The target is a helix-turn-helix domain-containing protein from Megasphaera. Its binding site combines a helical face with the edge of a β-strand, and the starting binder is an 85-residue minibinder.

Target sequence: MGRKKRVPLNPWETAYTTREDGHYIRLGDSFLESKAVQGLNHATFRVLIQMIKACAGKKEFTFSRPYYTQKCGLQNRTVIRAVDELEEKGFIKVVHEKYSRTGNKYAWSNDWKGRK

Starting binder sequence: GKEEFIKEIEELVKENDSKNLTKLLKFLFKDLKDDDPELYKRLKSIIKRKSSSSSSSSSYVEISSSDIDKIFPIIKKYEKEINSQ

Computed backbone of the complex, before any changes:
């Protein structure tokens, strides 16, 4: 069991302050103020936040279109476009196509940090 | 409509003394700046009133699952009013 008590954390990582608080997501100013995040469509940003919440600190996660349409209040096409934007801009990458009936399996990527 | 949306955001911000909640709200409604500048201006005014907290923000924002669960139902409820484009 390695020591994983790192601060700061990546945007998709979570850290518990106490058991009573549960968990939270940590979004750095460099992430939030970056051109990549600032340029995201607002629907895409909603999907991104829900993905970070749902992945609970895992590096890989399964995408489910029905889950995110419900959680974000978005139409199916909008969620699909949001995922495409996240992939294009380097926030996620496909690790298994058609992993389930409702979508792919993705991993978090730091390619958005490319300073441009 | 839009007046009811503003009222619910006001109540959310009033009931939740969280600097991180207000920062997240700015990002969630950023496109409104172009789509409905007057509505955006009203939202920013509400958000800035609560962001004068004592706990200094540092290099990041910490958002609980509870904060997310409070914000997203309001966005879903008023989607037509804020994204009628």
């Amino acid at each position: 069991m390695g020591r994983k008590k790192r601060v700061p954390l990546n945007p998709w990582e979570t850290a518990y302050t106490t058991r009573e608080d549960g968990h939270y997501i940590r979004l750095g100013d460099s992430f939030l103020e970056s051109k990549a995040v600032q340029g995201l469509n607002h629907a895409t940003f909603r999907v991104l936040i829900q993905m970070i919440k749902a992945c609970a600190g895992k590096k890989e996660f399964t995408f489910s279109r029905p889950y995110y349409t419900q959680k974000c209040g978005l139409q199916n096409r909008t969620v699909i476009r949001a995922v495409d934007e996240l992939e294009e801009k380097g926030f996620i990458k496909v690790v298994h196509e058609k992993y389930s009936r409702t979508g792919n399996k993705y991993a978090w990527s730091n390619d958005w940090k490319g300073r441009k | 409509g839009k007046e009811e949306f503003i009222k619910e955001i006001e109540e959310l911000v009033k009931e939740n003394d969280s600097k991180n909640l207000t920062k997240l709200l700015k990002f969630l409604f950023k496109d409104l700046k172009d789509d409905d500048p007057e509505l955006y201006k009203r939202l920013k005014s509400i958000i800035k009133r609560k962001s004068s907290s004592s706990s200094s923000s540092s290099s990041y924002v910490e958002i609980s699952s509870s904060d997310i669960d409070k914000i997203f139902p309001i966005i879903k409820k008023y989607e037509k009013e804020i994204n009628s484009q």

Binder helix 2 lies against target Leu32, His42 and Phe45. The binder's strand pairs with target Ile25 and Leu27, while its helix 4 covers target Arg46, Ile49 and Lys53. None of these binders has been made or assayed; all structures and binding effects are predictions.

## Mutant 1: K23L+L24A+D69L

Binder Lys23 and Asp69 form salt bridges with target Asp29 and Lys53, respectively, and binder Leu24 rests on target Phe45. With all three replaced, predicted binding is much weaker. No reliable pose emerges, so the cost of shrinking Leu24 cannot be separated from that of removing the charges.

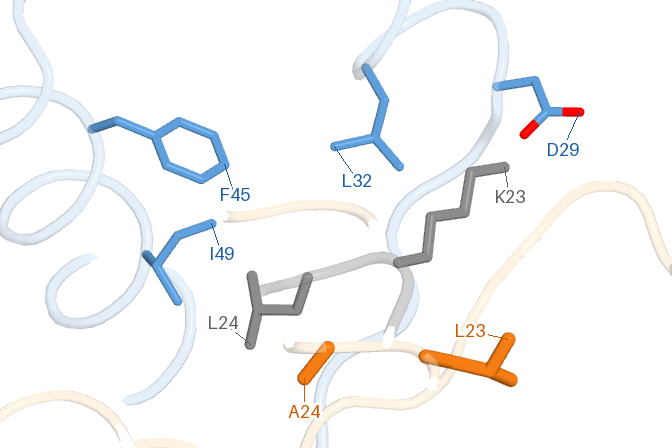
K23L+L24A near target Asp29, Leu32 and Phe45, with old side chains gray, new ones orange and target residues blue. In every panel, a dashed line is a polar contact in that particular model; a bond that most other predictions lack is treated as absent in the text.

## Mutant 2: F72M

Phe72, in binder helix 4, nestles among target Arg46, Ile49, Gln50 and Cys72. Methionine gives weaker predicted binding. Its placement is uncertain, but a flexible chain probably fills this hollow less well than a flat ring.

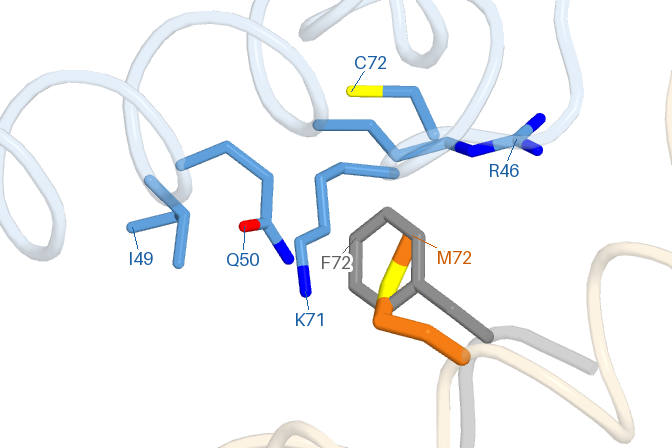
F72M among target Arg46, Ile49, Gln50 and Cys72.

## Mutant 3: F27L+I63Y

Binder Phe27 touches target Leu32 and Phe45; the strand's Ile63 pairs with target Ile25 and leans on target Leu27. Predicted binding is far weaker. The pose is unresolved, and although tyrosine may crowd the paired strands, neither mutation is isolated.

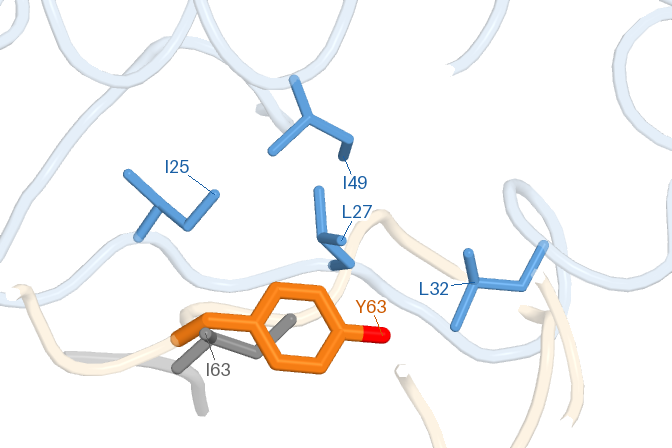
I63Y overlaid on the starting pose, near target Ile25 and Leu27.

## Mutant 4: S58N

Ser58, in a binder loop, only grazes target Asp29. Predicted binding is essentially unchanged, and the mutation is not kept. Asparagine makes the same marginal contact, suggesting that neither side chain contributes much.

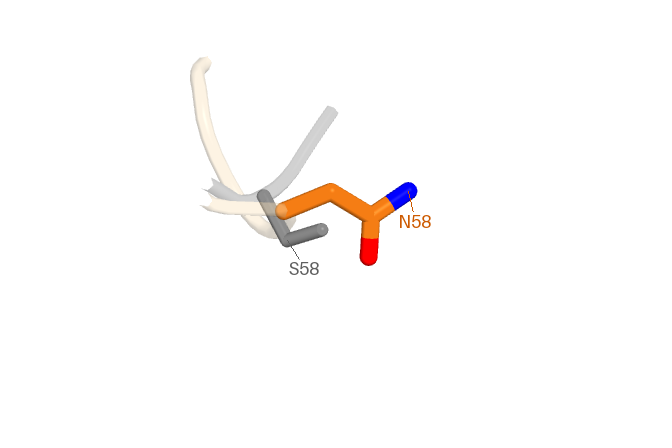
S58N, with no target residue close enough to draw.

## Mutant 5: I75V

Ile75 in binder helix 4 lies against target Arg46. Trimming it to valine weakens predicted binding. No dependable contacts emerge, but the missing carbon may help cover the nonpolar stem of the arginine.

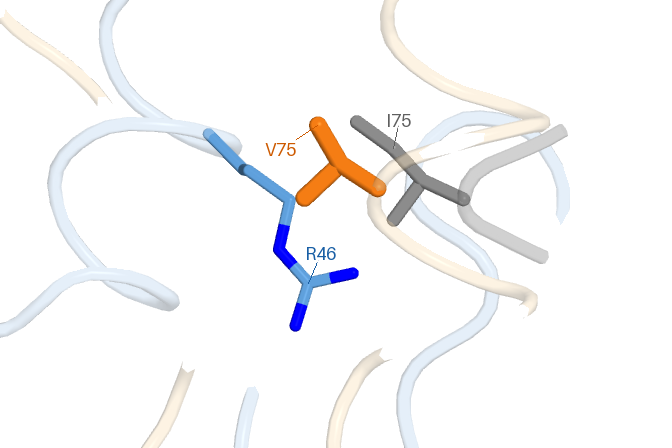
I75V beside target Arg46.

## Mutant 6: L24F+S59K

Binder Leu24 contacts target Phe45, and the loop's Ser59 shares a backbone hydrogen bond with target Asp29. This pair makes predicted binding weaker. Crowding by the new ring is one possibility, which the uncertain pose cannot confirm.

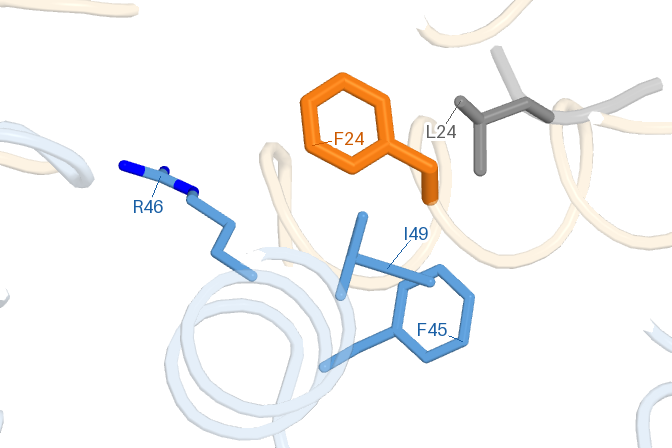
L24F overlaid on the starting pose, near target Phe45 and Ile49.

## Mutant 7: D31S

Asp31 in binder helix 2 sits against target His42. Predicted binding is weaker with serine, and the complex is poorly defined. Serine may lack the reach or charge to engage the histidine.

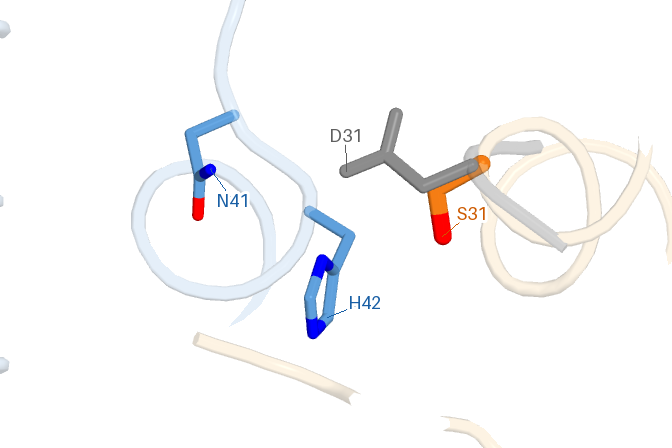
D31S overlaid on the starting pose, near target Asn41 and His42.

## Mutant 8: F27K+Y60R

Binder Phe27 covers target Leu32 and Phe45, while the strand's Tyr60 lies along target Arg26. The result is much weaker predicted binding, without a trustworthy pose. Either mutation could be responsible: lysine brings charge to a nonpolar patch, and arginine faces a like charge.

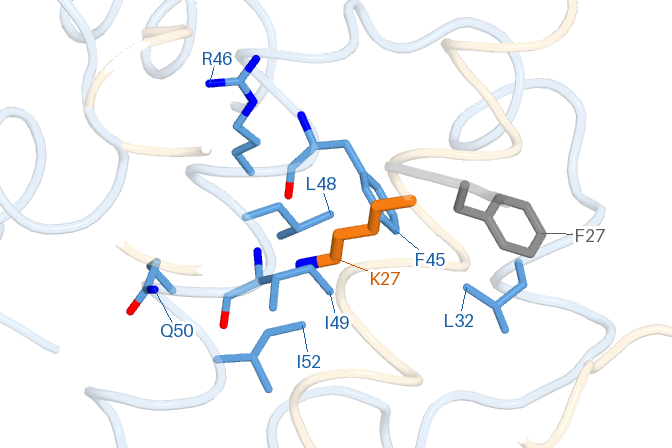
F27K overlaid on the starting pose, near target Leu32 and Phe45.

## Mutant 9: V61A+E79L

Binder Val61 pairs with target Leu27 and touches target Leu32; Glu79 in helix 4 forms a salt bridge with target Arg46. Predicted binding weakens sharply. The new contacts are unknown, though alanine offers less packing surface and leucine cannot form an ion pair.

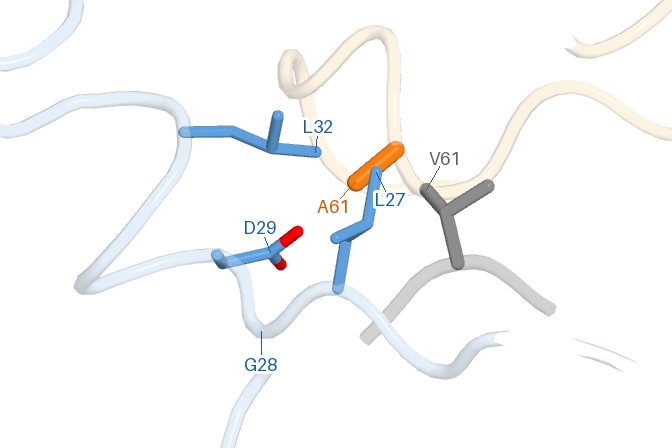
V61A overlaid on the starting pose, near target Leu27 and Leu32.

## Mutant 10: F27L+K30L+I63V

Binder Phe27 meets target Leu32 and Phe45, Lys30 hydrogen-bonds to the backbone of target Gln38 and Leu40, and Ile63 adjoins target Ile25 and Leu27. Together the mutations give weaker predicted binding and no settled pose. Losing the lysine's hydrogen bonds or some strand packing could account for this.

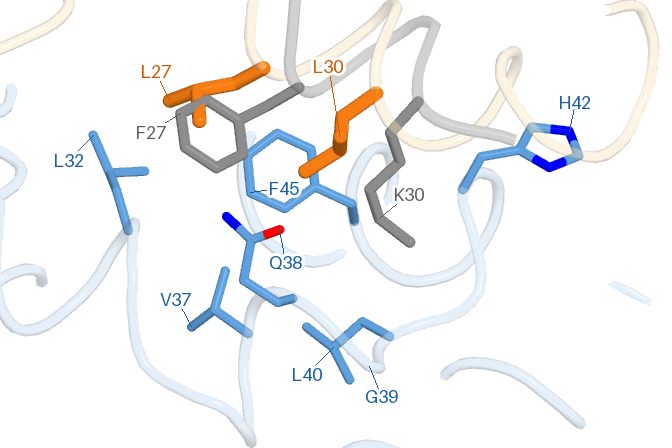
F27L+K30L overlaid on the starting pose, near target Gln38, Leu40 and Phe45.

## Mutant 11: L28D+F72E+E79Y

Binder Leu28 touches target Phe45, Phe72 fills the hollow beside target Ile49, and Glu79 pairs with target Arg46. Predicted binding is far weaker. The arrangement is uncertain, but burying two carboxylates in place of hydrophobic groups is probably costly, and tyrosine cannot keep the salt bridge.

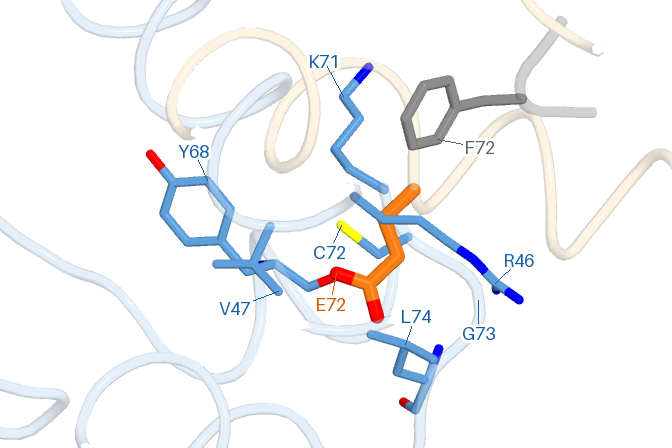
F72E overlaid on the starting pose, near target Arg46 and Cys72.

## Mutant 12: K23N+F72Y

Binder Lys23 pairs with target Asp29, and Phe72 sits between target Arg46, Ile49, Gln50 and Cys72. Much weaker predicted binding follows. The added hydroxyl may suit the hollow poorly, but with two mutations and no reliable pose the cause stays open.

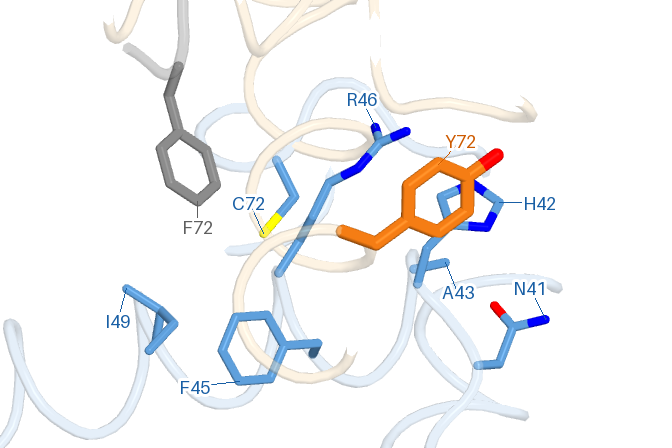
F72Y overlaid on the starting pose, near target Arg46, Ile49 and Cys72.

## Mutant 13: F27Y+L28Y+I68M

Binder Phe27 and Leu28 both touch target Phe45, while Ile68 wedges among target Ile25, Ile49 and Lys53. Predicted binding becomes much weaker, with no clear docking. Two bulky, partly polar tyrosines may overfill the helix 2 contact, and methionine may fit less snugly than isoleucine.

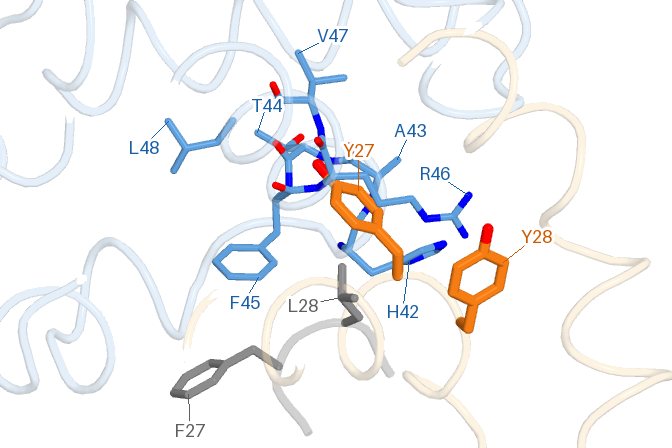
F27Y+L28Y overlaid on the starting pose, near target His42 and Phe45.

## Mutant 14: L28F+D31E+F72E

Binder Leu28 and Asp31 contact target Phe45 and His42, respectively, and Phe72 occupies the hollow by target Ile49. Here predicted binding is weaker. The contacts are unresolved; exchanging the ring at binder position 72 for a charge is a plausible contributor.

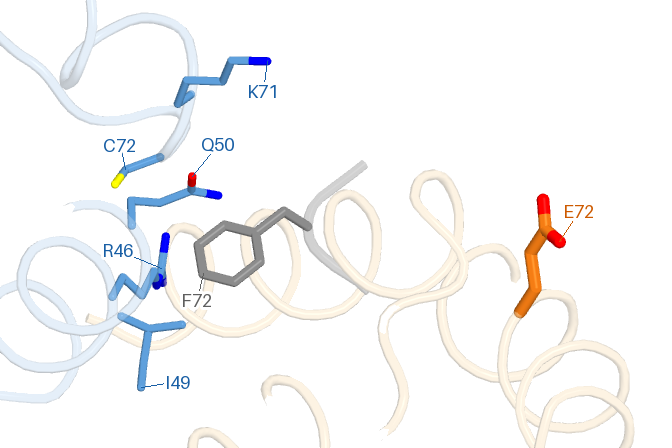
F72E overlaid on the starting pose, near target Arg46, Ile49 and Gln50.

## Mutant 15: K30W+E62P+I68V

Binder Lys30 bonds to the backbone of target Gln38 and Leu40. Glu62 touches target Tyr24 and pairs with target Arg26, and Ile68 meets target Ile25, Ile49 and Lys53. Predicted binding is greatly weakened, and the pose is undetermined. Proline removes a charge and may distort the strand, though the other mutations could also contribute.

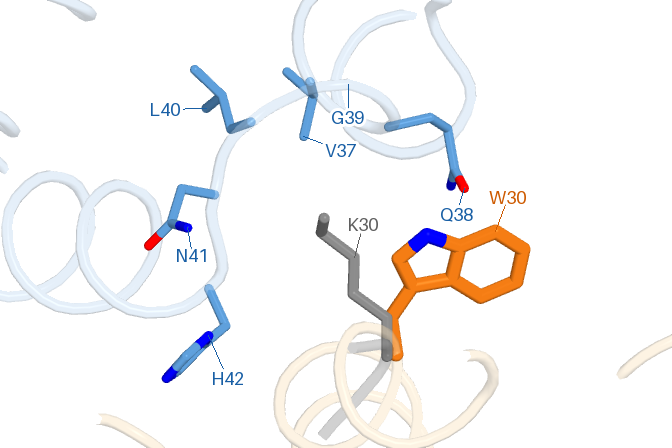
K30W overlaid on the starting pose, near target Gln38 and Leu40.

## Mutant 16: N20L+F27L+S65H

The running best is still the starting binder. Its Asn20 has no consistent target contact, Phe27 rests on target Leu32 and Phe45, and Ser65 brushes target His23 and Lys53. Predicted binding is stronger, and all three mutations are carried forward.

Binder His65 makes a backbone hydrogen bond with target His23 and lies against target His23, Tyr24 and Lys53. Binder Leu27 meets target Val37, Gln38 and Phe45, while Leu20 still lacks a steady partner. Elsewhere, binder Glu62 gains a salt bridge with target Arg19. Extended pairing at the end of the strand may explain the gain, although no mutation is isolated. F27L also appears in mutants 3 and 10, so a losing combination need not condemn each member.

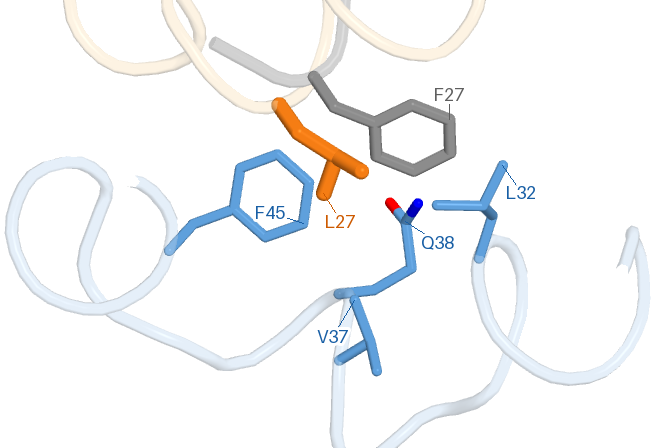
F27L among target Leu32, Val37, Gln38 and Phe45.

## Mutant 17: S59K+K76I

Binder Ser59 shares a backbone hydrogen bond with target Asp29, and Lys76 in helix 4 touches target Gly73. The pair strengthens predicted binding and joins the running best.

Lys59 retains the backbone bond, and Ile76 covers both target Cys72 and Gly73. Binder Val61 gains packing against target Leu27, while binder Lys23 loses its salt bridge with target Asp29. Broader nonpolar contact at position 76 may help, as may a positive charge in the loop near the aspartate.

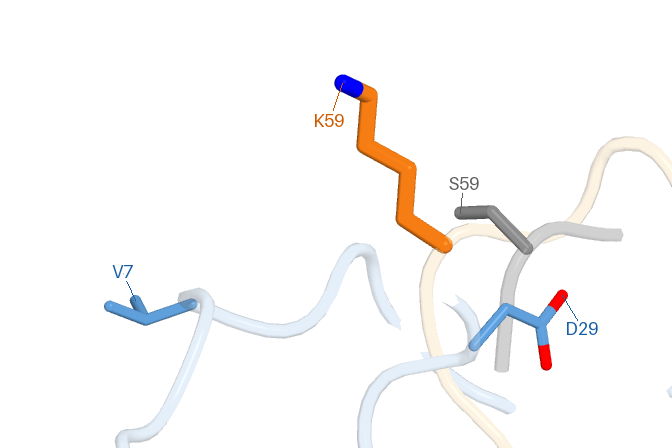
S59K near target Val7 and Asp29.

## Mutant 18: L20F+S64W+H65L

In the running best, Leu20 now touches target Leu32, Ser64 skims target His23 and Tyr24, and His65 engages both of those and target Lys53. Predicted binding is much weaker, so the mutations are dropped. No dependable pose remains; leucine may fail to reproduce the histidine's fit, or the two larger rings may clash.

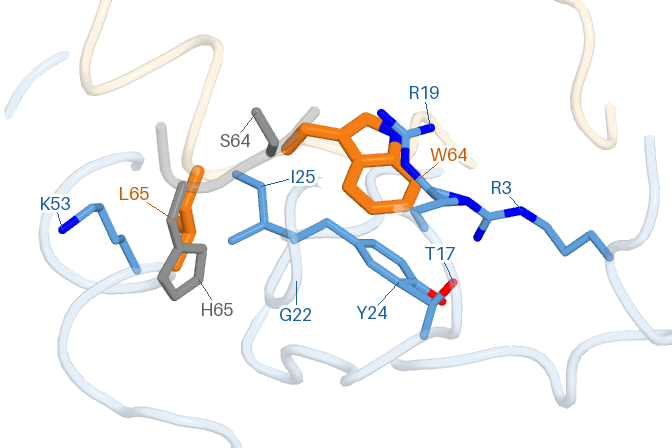
S64W+H65L overlaid on the earlier pose, near target Arg19, Tyr24 and Lys53.

## Mutant 19: K23I

Lys23 in binder helix 2 now makes only glancing contact with target Glu33. With isoleucine, predicted binding is much stronger, and the mutation is kept.

Ile23 settles against target Leu32 and Phe45. Binder Lys26 gains a hydrogen bond to target Gln38, while binder Val61 loses its packing against target Leu27. This single mutation probably works by replacing a poorly engaged charge with a branched hydrocarbon that covers the nonpolar patch.

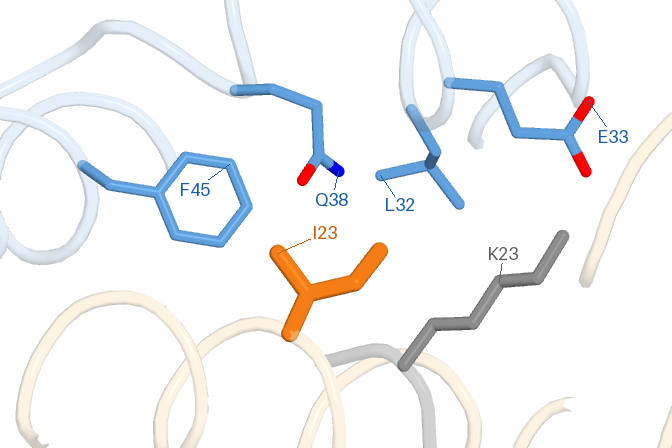
K23I among target Leu32, Glu33, Gln38 and Phe45.

## What the target favors

The best design overall is mutant 19, which carries N20L+K23I+F27L+S59K+S65H+K76I. Its predicted binding is much stronger than that of the starting binder, and its interface is modelled with confidence.

Final binder sequence: GKEEFIKEIEELVKENDSKLLTILLKLLFKDLKDDDPELYKRLKSIIKRKSSSSSSSSKYVEISHSDIDKIFPIIIKYEKEINSQ

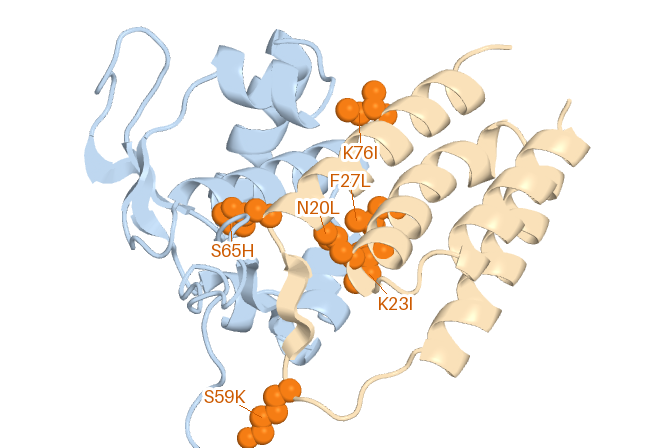
The final complex, with the target pale blue, the binder pale orange and the mutated side chains as orange spheres.

On binder helix 2, the predictions favor aliphatic side chains: Leu20, Ile23, Leu24 and Leu27 surround target Phe45, and binder Leu28 meets target His42. At the rim, binder Lys19 pairs with target Asp29, Lys26 and Lys30 bond to target Gln38, and Asp31 bonds to target His42.

Along the target's strand, they favor backbone hydrogen bonds from binder positions 59, 61, 63 and 65, with Tyr60 and Glu62 against target Arg26 and His65 against target His23 and Tyr24. On binder helix 4, they favor phenylalanine at 72, isoleucines at 68, 75 and 76, and acids at 69 and 79 facing target Lys53 and Arg46.

Single mutations argue against methionine at binder position 72, valine at 75 and serine at 31. Combined mutations suggest, less directly, avoiding charges within the nonpolar contacts, added bulky rings, proline in the strand and the loss of the helix 4 salt bridges.